Designing a minibinder against an Adineta galectin

The target is a galectin from Adineta, or possibly one domain of it. The site combines residues from several strands with the surrounding loops, offering a mix of aromatic, aliphatic and polar side chains.

Target sequence: MWISGWPGQCRRMDDGQTFETIKRLTFNCAVGRNSYSTGNHRIRIKLHYGSAFVGIRSRHIQVEPNLNKMYCGTPSTYGWYTHGRRFVDGQWDGERIHISNADGAVIELTLHCNEHRLSIVICKDSSERDEIEVNDLHCPFPWCLFVQINRIGARLSLV

Starting binder, 80 residues: GVRLTEKQKAELKAEFDKRVKAVKTRDELVALMKSYVEEAVARLLAENPEYSQKQRDELFNAVEDYMTLQTIDHQNKPPN

Backbone model:
């Protein structure tokens, strides 16, 4: 289930499993309902159309609503933009994923809570994978799924 | 579908980087990105008047995606 941080520019569908932008030039985020503090957790996401940031942040570090904010660039945010960029505590940390078009891709995010690691596999025509060490001072438990979507009609689902 | 060439990307980046120099806040940076995307799309559409609505949408998406990445790069720079 998704909790949107910016109403009026996105919508939730399919009993809260699908998140979609409905307006151009907006940056919308959603936070997963579940919190994670221990063990391994696999989250599968279908990116139907568009580009997205997929990752985690601490439940304790709130996202401030702002029409002009690029949420993947904010503190506590760890993950990947589907166009390749990796973010560590909201800072760009290189390009690790080499996919020119992620439409239709299946993304598997694995939360290795006990090891303080976050890993990704993005599958479309081939698979791309990467891993991030998560600093527990900047992203204290519990972790939650965090996504940002871009482009009108961009749509992703928990699967 | 319609995509930006490497030459088009370089030209967009160069002009955007120039305009970013006058920007003082992250909110101004994103606002600049939004206005620049609309301007750039309008210019490229004028150069391609035969584009269908699907092609116009594809162009907008390509410019928006590329400029979103450029804006992210600038958000990570230290202020000067």
């Amino acid at each position: 289930m998704w909790i949107s941080g910016w109403p009026g520019q996105c919508r939730r569908m399919d009993d809260g499993q699908t998140f979609e932008t409905i307006k151009r030039l907006t940056f919308n985020c959603a936070v997963g309902r579940n919190s994670y503090s221990t063990g391994n957790h696999r989250i599968r996401i279908k990116l139907h159309y568009g580009s997205a940031f997929v990752g985690i942040r601490s439940r304790h570090i709130q996202v401030e609503p702002n029409l002009n904010k690029m949420y993947c660039g904010t503190p506590s945010t760890y993950g990947w933009y589907t166009h390749g960029r990796r973010f560590v505590d909201g800072q760009w940390d290189g390009e690790r994923i080499h996919i020119s078009n992620a439409d239709g891709a299946v993304i598997e995010l694995t939360l290795h809570c006990n090891e303080h690691r976050l890993s990704i596999v993005i599958c479309k025509d081939s698979s791309e994978r990467d891993e991030i060490e998560v600093n527990d001072l900047h992203c204290p438990f519990p972790w939650c799924l965090f996504v940002q979507i871009n482009r009108i009609g961009a749509r992703l689902s928990l699967v | 579908g319609v995509r930006l060439t490497e030459k088009q990307k370089a030209e967009l980046k160069a002009e955007f980087d120039k305009r970013v120099k006058a920007v003082k806040t992250r909110d101004e940076l994103v606002a600049l990105m939004k206005s620049y995307v609309e301007e750039a799309v309008a210019r490229l559409l004028a150069e391609n008047p035969e584009y269908s609505q699907k092609q116009r949408d594809e162009l907008f998406n390509a410019v928006e995606d590329y400029m979103t990445l450029q804006t992210i790069d600038h958000q990570n720079k230290p202020p000067n």

The binder's second helix lies against target L25, F27 and the loop around N68. Its third helix runs from target R24 and R151 past Y81 and M70 to R85 and W92. All structures and binding outcomes here are computed, and none is measured. Each round makes substitutions in the baseline, the best design up to that point.

1. Q: What do E38D in helix 2 and L69P in helix 3 do? A: The variant is expected to be a much weaker binder, and the model cannot place it reliably. Binder E38 originally rests against target L25, and binder L69 against target Y81 and H83. Aspartate has less reach, while proline lacks a backbone NH and tends to disrupt helices. Either could be responsible. The starting design remains the baseline.

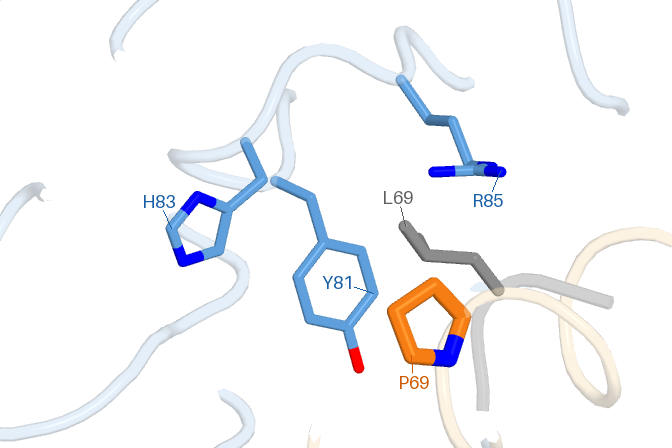
L69P near target Y81, H83 and R85, with the old side chain in gray, the new one in orange and target residues in blue. Each close-up shows one of several predicted models, with close polar atoms joined by dashes; the discussion ignores those that don't recur across predictions.

2. Q: How does the design respond to D27E, M33F and L45V, all in helix 2? A: Predicted binding is improved, and all three carry forward. Methionine 33 touches target F27, whereas the new phenylalanine reaches target L25 as well, plausibly covering that hydrophobic patch better. Binder position 27 loses its hydrogen bond to target N66, and position 45 stays off the interface. M33F is the likeliest contributor, but it is not tested alone.

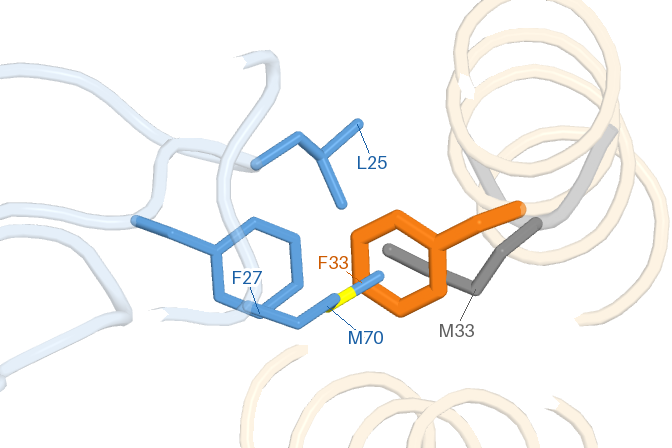
M33F with target L25, F27 and M70.

3. Q: What happens with I72M and Q75L in helix 3? A: This design is expected to be a stronger binder and becomes the baseline. At binder position 72, methionine keeps target M70 and F87, gives up target C72, and adds target Y81 and R85. Leucine 75 meets target F87 as well as the M70 that glutamine touched. Both nonpolar side chains seem suited to this greasy surface. Elsewhere, binder R26 gains a hydrogen bond to the backbone of target G73, while binder E64 loses its salt bridge to target R24.

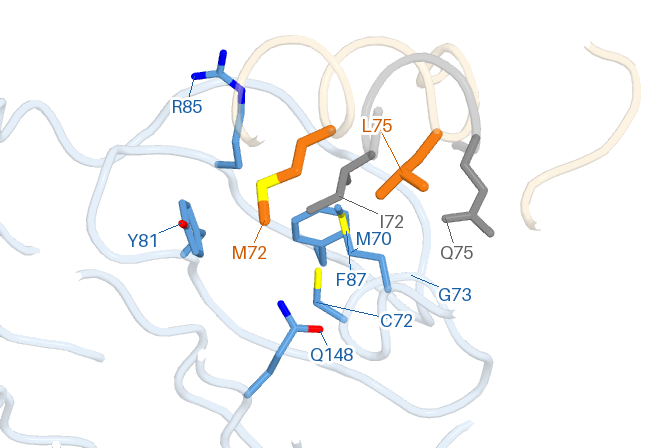
I72M and Q75L among target M70, Y81, R85 and F87.

4. Q: What is the effect of E64A in helix 3? A: Predicted binding is sharply reduced, leaving no dependable model of the complex. In the baseline, binder E64 hydrogen-bonds to the backbone of target L25 and lies against target L25 and R151. Alanine is comfortable in a helix but has neither the reach nor the carboxylate, so the loss probably reflects those missing interactions. The baseline stands.

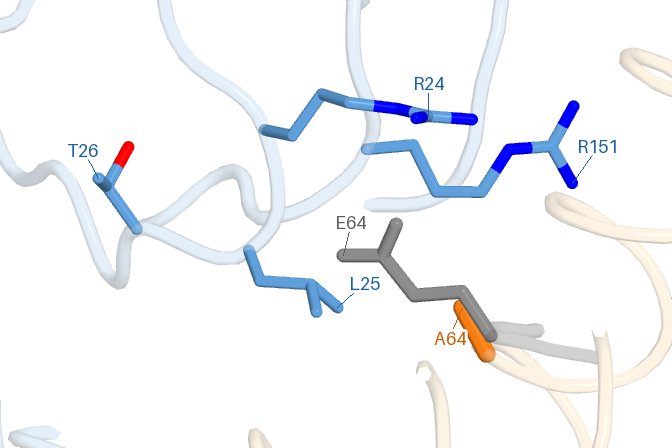
E64A beside target R24, L25, T26 and R151.

5. Q: How do L69T and L75F fare in helix 3? A: The pair is expected to give a weaker binder and is dropped. Binder L69 spans target Y81, H83 and R85, but the smaller threonine only grazes R85. Phenylalanine 75, despite its size, keeps target M70 and loses target F87. Both positions give up contact, so either could explain the decline.

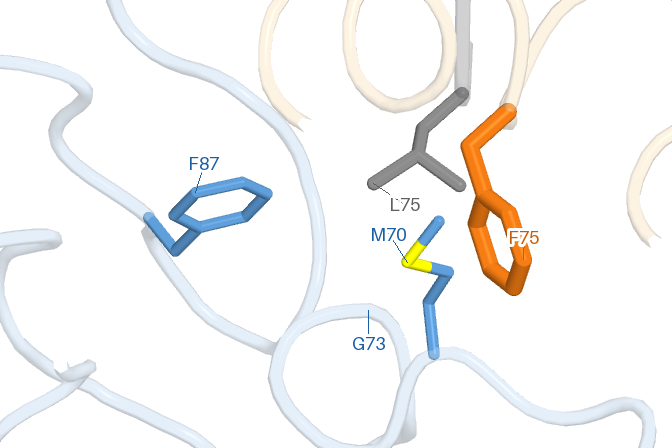
L75F with target M70, G73 and F87.

6. Q: What comes of V37A in helix 2 with D65S and L69S in helix 3? A: Predicted binding is greatly reduced, and no trustworthy arrangement emerges. The substitutions shrink the valine touching target L25, remove the aspartate's salt bridge to target R151, and replace the leucine over target Y81, H83 and R85 with a small polar residue. Their individual costs cannot be separated, and none is kept.

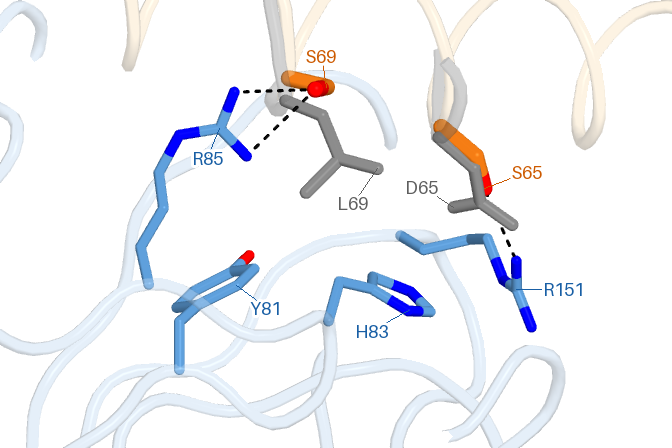
L69S and D65S near target Y81, H83, R85 and R151.

7. Q: And T68E, in helix 3? A: A much weaker binder is expected, so threonine stays. Binder T68 only brushes target F27, M70, Y81 and N150. Glutamate presses against the last three and hydrogen-bonds to Y81 and N150. However, binder E64 and D65 lose packing against target R151, and binder L69 loses target Y81. A longer, charged side chain may crowd this partly hydrophobic spot and be costly to bury. New hydrogen bonds do not guarantee a better interface.

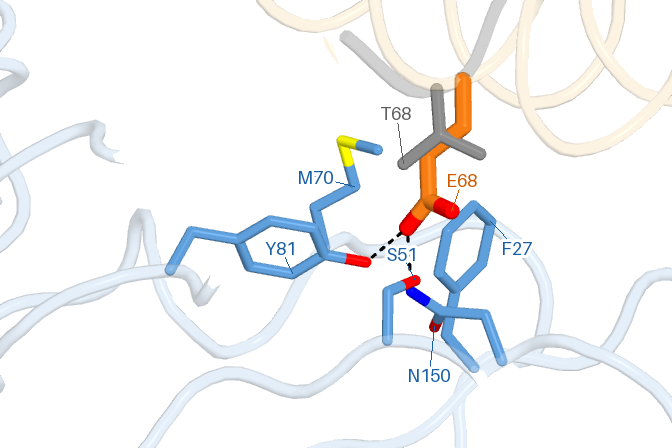
T68E among target F27, M70, Y81 and N150.

8. Q: What follows from E27F in helix 2 and D65T in helix 3? A: Predicted binding is reduced by a wide margin, and both are discarded. Binder E27 touches target N68 in this baseline, but phenylalanine finds no lasting partner. Threonine 65 meets target H83 and gives up the salt bridge to target R151. Losing that charge pair is a plausible cause, although binder L69 and L75 also slip off target Y81 and F87, respectively.

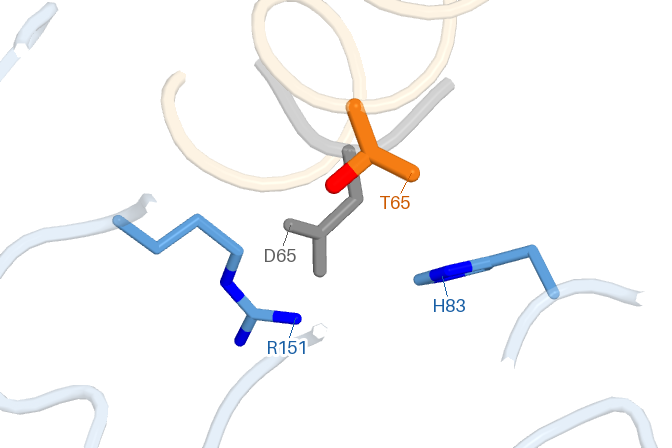
D65T with target H83 and R151.

9. Q: What does E64S do in helix 3? A: The design is expected to be a far weaker binder, and its placement becomes uncertain. Serine can form hydrogen bonds, but it is probably too short to replace glutamate's bond to the backbone of target L25 or its packing against target L25 and R151. Together with E64A, this suggests that the position needs length, charge or both. Binder E64 stays.

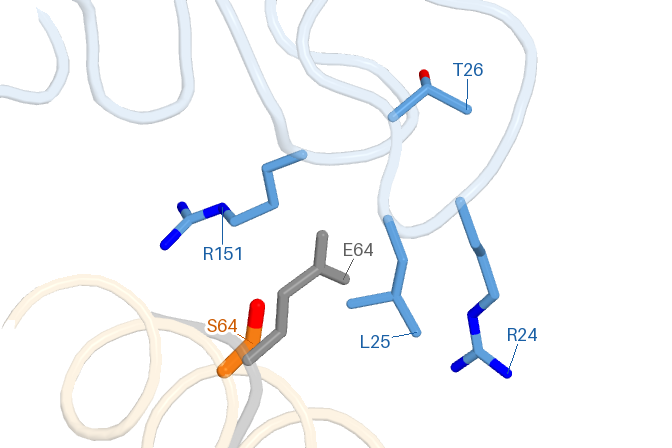
E64S beside target R24, L25, T26 and R151.

10. Q: How does the binder take E27F in helix 2 with M72F and N76W in helix 3? A: Predicted binding is reduced, leaving the baseline as it is. Binder position 27 again loses target N68. Phenylalanine 72 keeps target M70, Y81 and F87 but trades target R85 for C72. Position 76 moves from target Q91 to G73 and F87, while binder L75 loses F87. The bulky rings may compete for space, though no single substitution can be blamed.

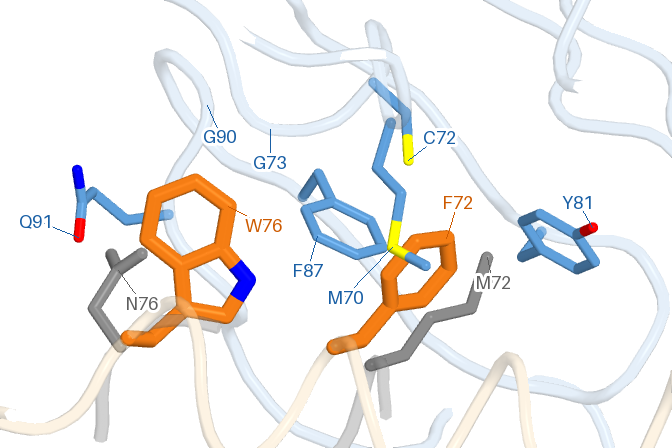
M72F and N76W near target M70, C72, G73, Y81, F87 and Q91.

11. Q: What about R26E and K34N in helix 2, plus L69S in helix 3? A: This combination is expected to be a much weaker binder, with no convincing docked structure, and is set aside. Binder R26 hydrogen-bonds to the backbones of target G73 and G90, a donor role that glutamate cannot fill. Binder K34 touches target L25 and bonds to target N68 and the L67 backbone, perhaps beyond asparagine's reach. Serine also removes the leucine over target Y81, so the cause is unresolved.

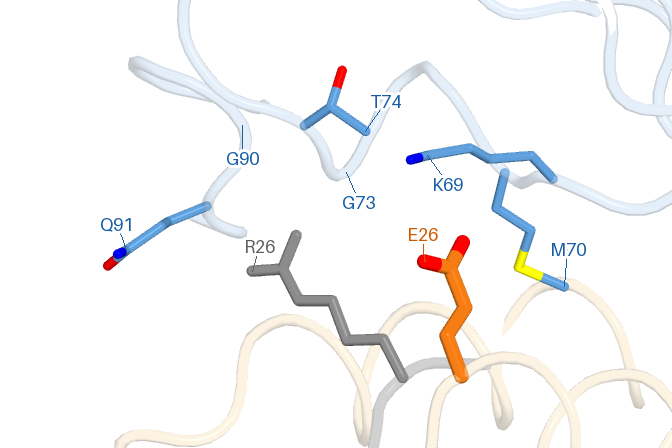
R26E near target G73, T74, G90 and Q91.

12. Q: Where do R26K and V37I in helix 2, with M72P in helix 3, lead? A: Predicted binding is strongly reduced, and the binder settles in a different position. Lysine 26 loses arginine's bonds to the target backbone despite having the same charge. Isoleucine 37 still touches target L25. Proline 72 retains target R85 and F87 but loses M70 and Y81, and it may distort the helix. None of the three is adopted.

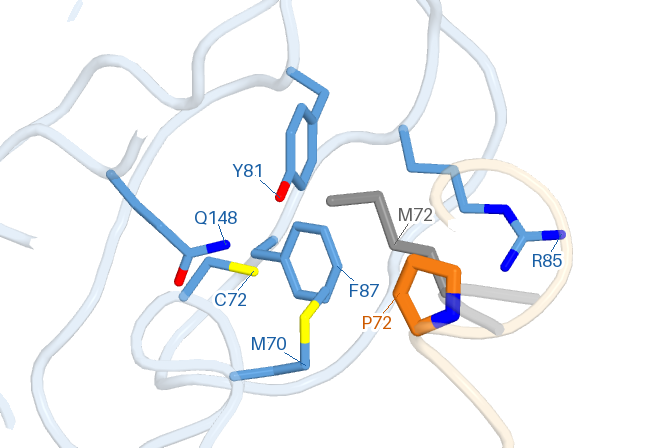
M72P with target M70, Y81, R85 and F87.

13. Q: What is the result of D73E in helix 3? A: The variant is expected to be a weaker binder, so aspartate remains. Binder D73 forms a salt bridge with target R85, whereas glutamate lies against target W92 instead. Binder R26 and V30 also lose contacts, although binder E64 regains its salt bridge to target R24. The charge is the same, suggesting that the extra methylene puts the carboxylate in a less useful place.

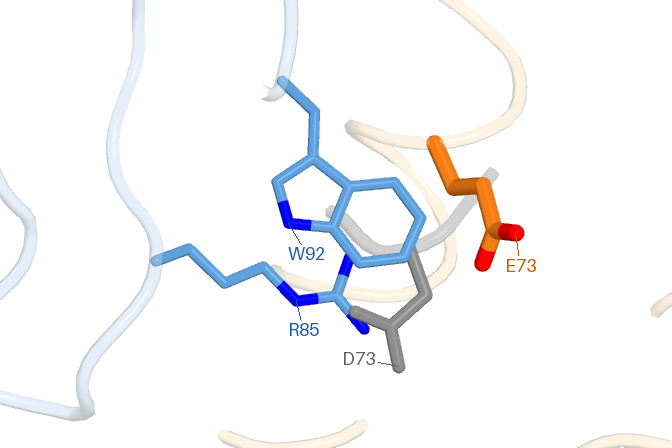
D73E with target R85 and W92.

14. Q: How do M72L and N76Q play out in helix 3? A: Predicted binding is reduced, and neither is retained. Glutamine 76 keeps target Q91 and adds target W92, including a hydrogen bond to its backbone. Leucine 72, like phenylalanine earlier, swaps target R85 for C72, and binder L75 again loses target F87. Methionine's flexible, unbranched chain may fit here better, though the accompanying substitution clouds the comparison.

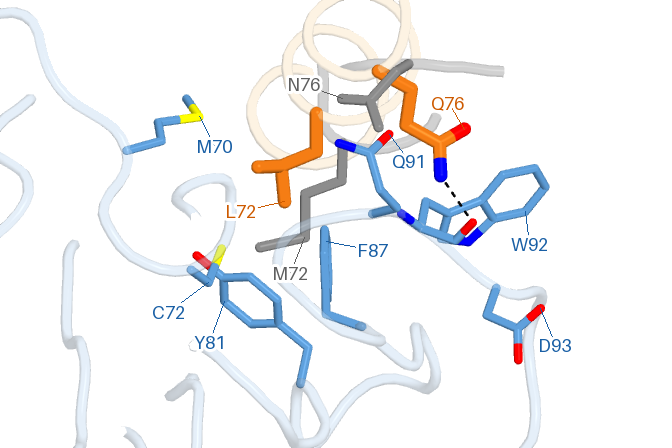
M72L and N76Q near target M70, C72, Y81, F87, Q91 and W92.

15. Q: What does P78F do in the binder's C-terminal loop? A: The result is expected to be a stronger binder and takes over as the baseline. Neither proline nor phenylalanine holds a contact with the target, so the explanation is unclear. Elsewhere, binder N80 now meets target P75, binder T68 settles against target F27, and binder E27 hydrogen-bonds to target N66. Removing proline's constraint may let the tail lie more favorably.

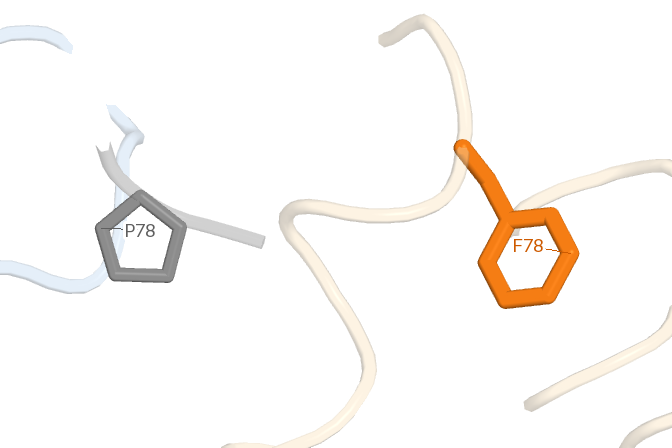
P78F, with the old binder overlaid on the new pose and no target residue near enough to draw.

16. Q: What happens with K18R in helix 1? A: Predicted binding is essentially unchanged. Neither side chain engages the target and both are positively charged, which fits the neutral result. The baseline keeps its lysine.

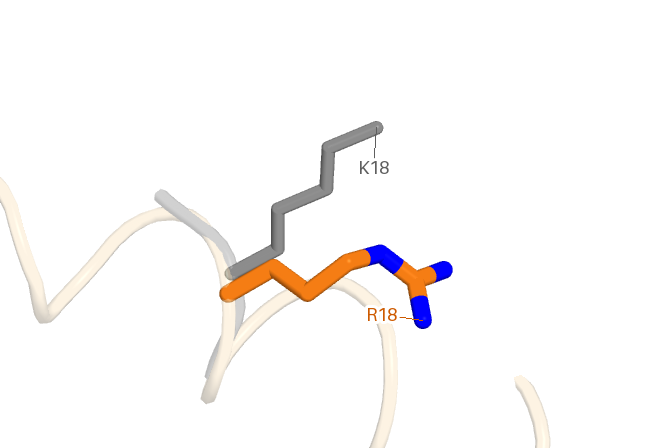
K18R, with no target residue near enough to draw.

17. Q: How does helix 2 respond to E27Q, F33H and V37E? A: A weaker binder is expected, and the baseline holds. Glutamine 27 loses the bond to target N66 and only skims target N68. Histidine 33 keeps target F27 but trades L25 for T26, while glutamate 37 leaves target L25 to hydrogen-bond with T26. Binder K34 and E38 lose target L25 too. Polar replacements appear to leave that leucine poorly covered.

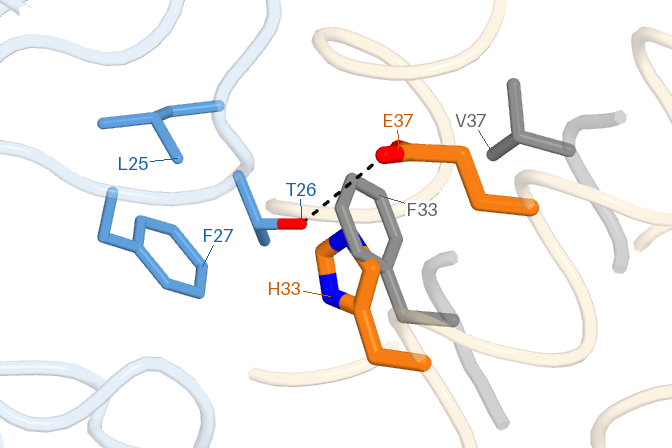
F33H and V37E with target L25, T26 and F27.

18. Q: What do E27L and V37I in helix 2 do alongside N76Q in helix 3? A: Predicted binding is heavily reduced, and all three are rejected. Leucine 27 cannot keep the hydrogen bond to target N66. Isoleucine 37 still touches target L25, but binder F33 no longer does. In this baseline, binder N76 meets target Q91 and W92 and bonds to the W92 backbone, whereas glutamine retains only the packing against W92. These losses may add up, but they do not clearly explain so large a drop.

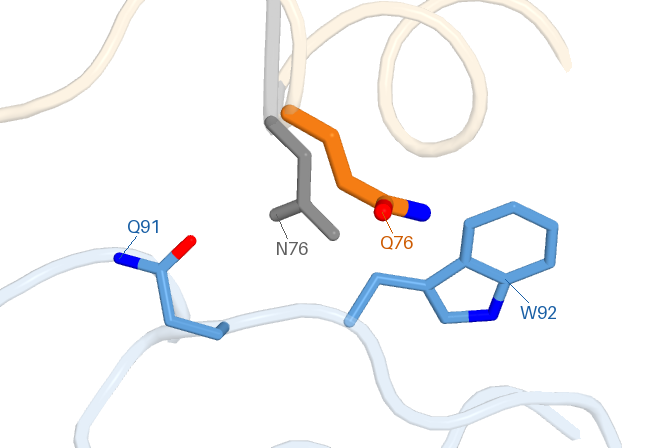
N76Q with target Q91 and W92.

The best design comes from round 15 and carries D27E, M33F, L45V, I72M, Q75L and P78F. It is expected to be a much stronger binder than the starting design, and its interface is modelled with confidence.

Final sequence: GVRLTEKQKAELKAEFDKRVKAVKTREELVALFKSYVEEAVARLVAENPEYSQKQRDELFNAVEDYMTLQTMDHLNKFPN

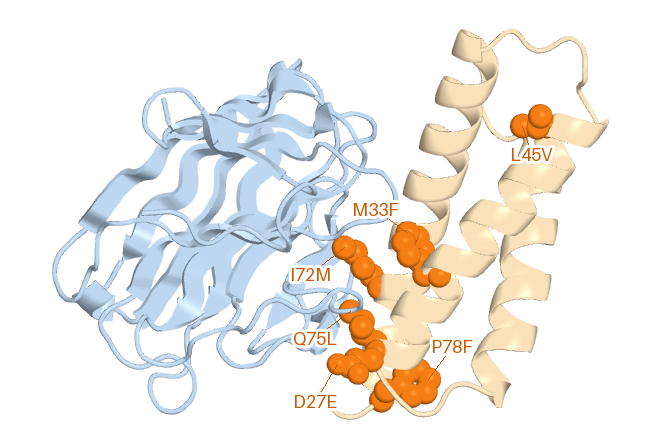
The final complex, with the target in pale blue, the binder in pale orange and side chains that differ from the start as orange spheres.

So what does this target want? The predictions favor nonpolar cover on two patches. Binder V30, F33 and V37 cover target L25 and F27, with F60 adding to L25. Binder L69, M72 and L75 cover the surface formed by target M70, Y81, R85 and F87. Evidence for these choices comes from combined substitutions, so it supports the pattern more firmly than any one residue.

Single substitutions make the clearest case for glutamate at binder position 64, reaching the backbone of target L25, and aspartate at 73, pairing with target R85. They also favor threonine over glutamate at 68 and phenylalanine over proline at 78. More tentatively, the predictions favor binder D65 against target R151, with binder R26, E27, K34 and N76 supplying hydrogen bonds to nearby target loops and W92.

The changes to avoid, by these predictions, are shortening position 64, lengthening 73 and putting a long acidic side chain at 68. Prolines within helix 3, small polar residues at 69 and polar replacements over target L25 also appear only in variants predicted to bind more weakly.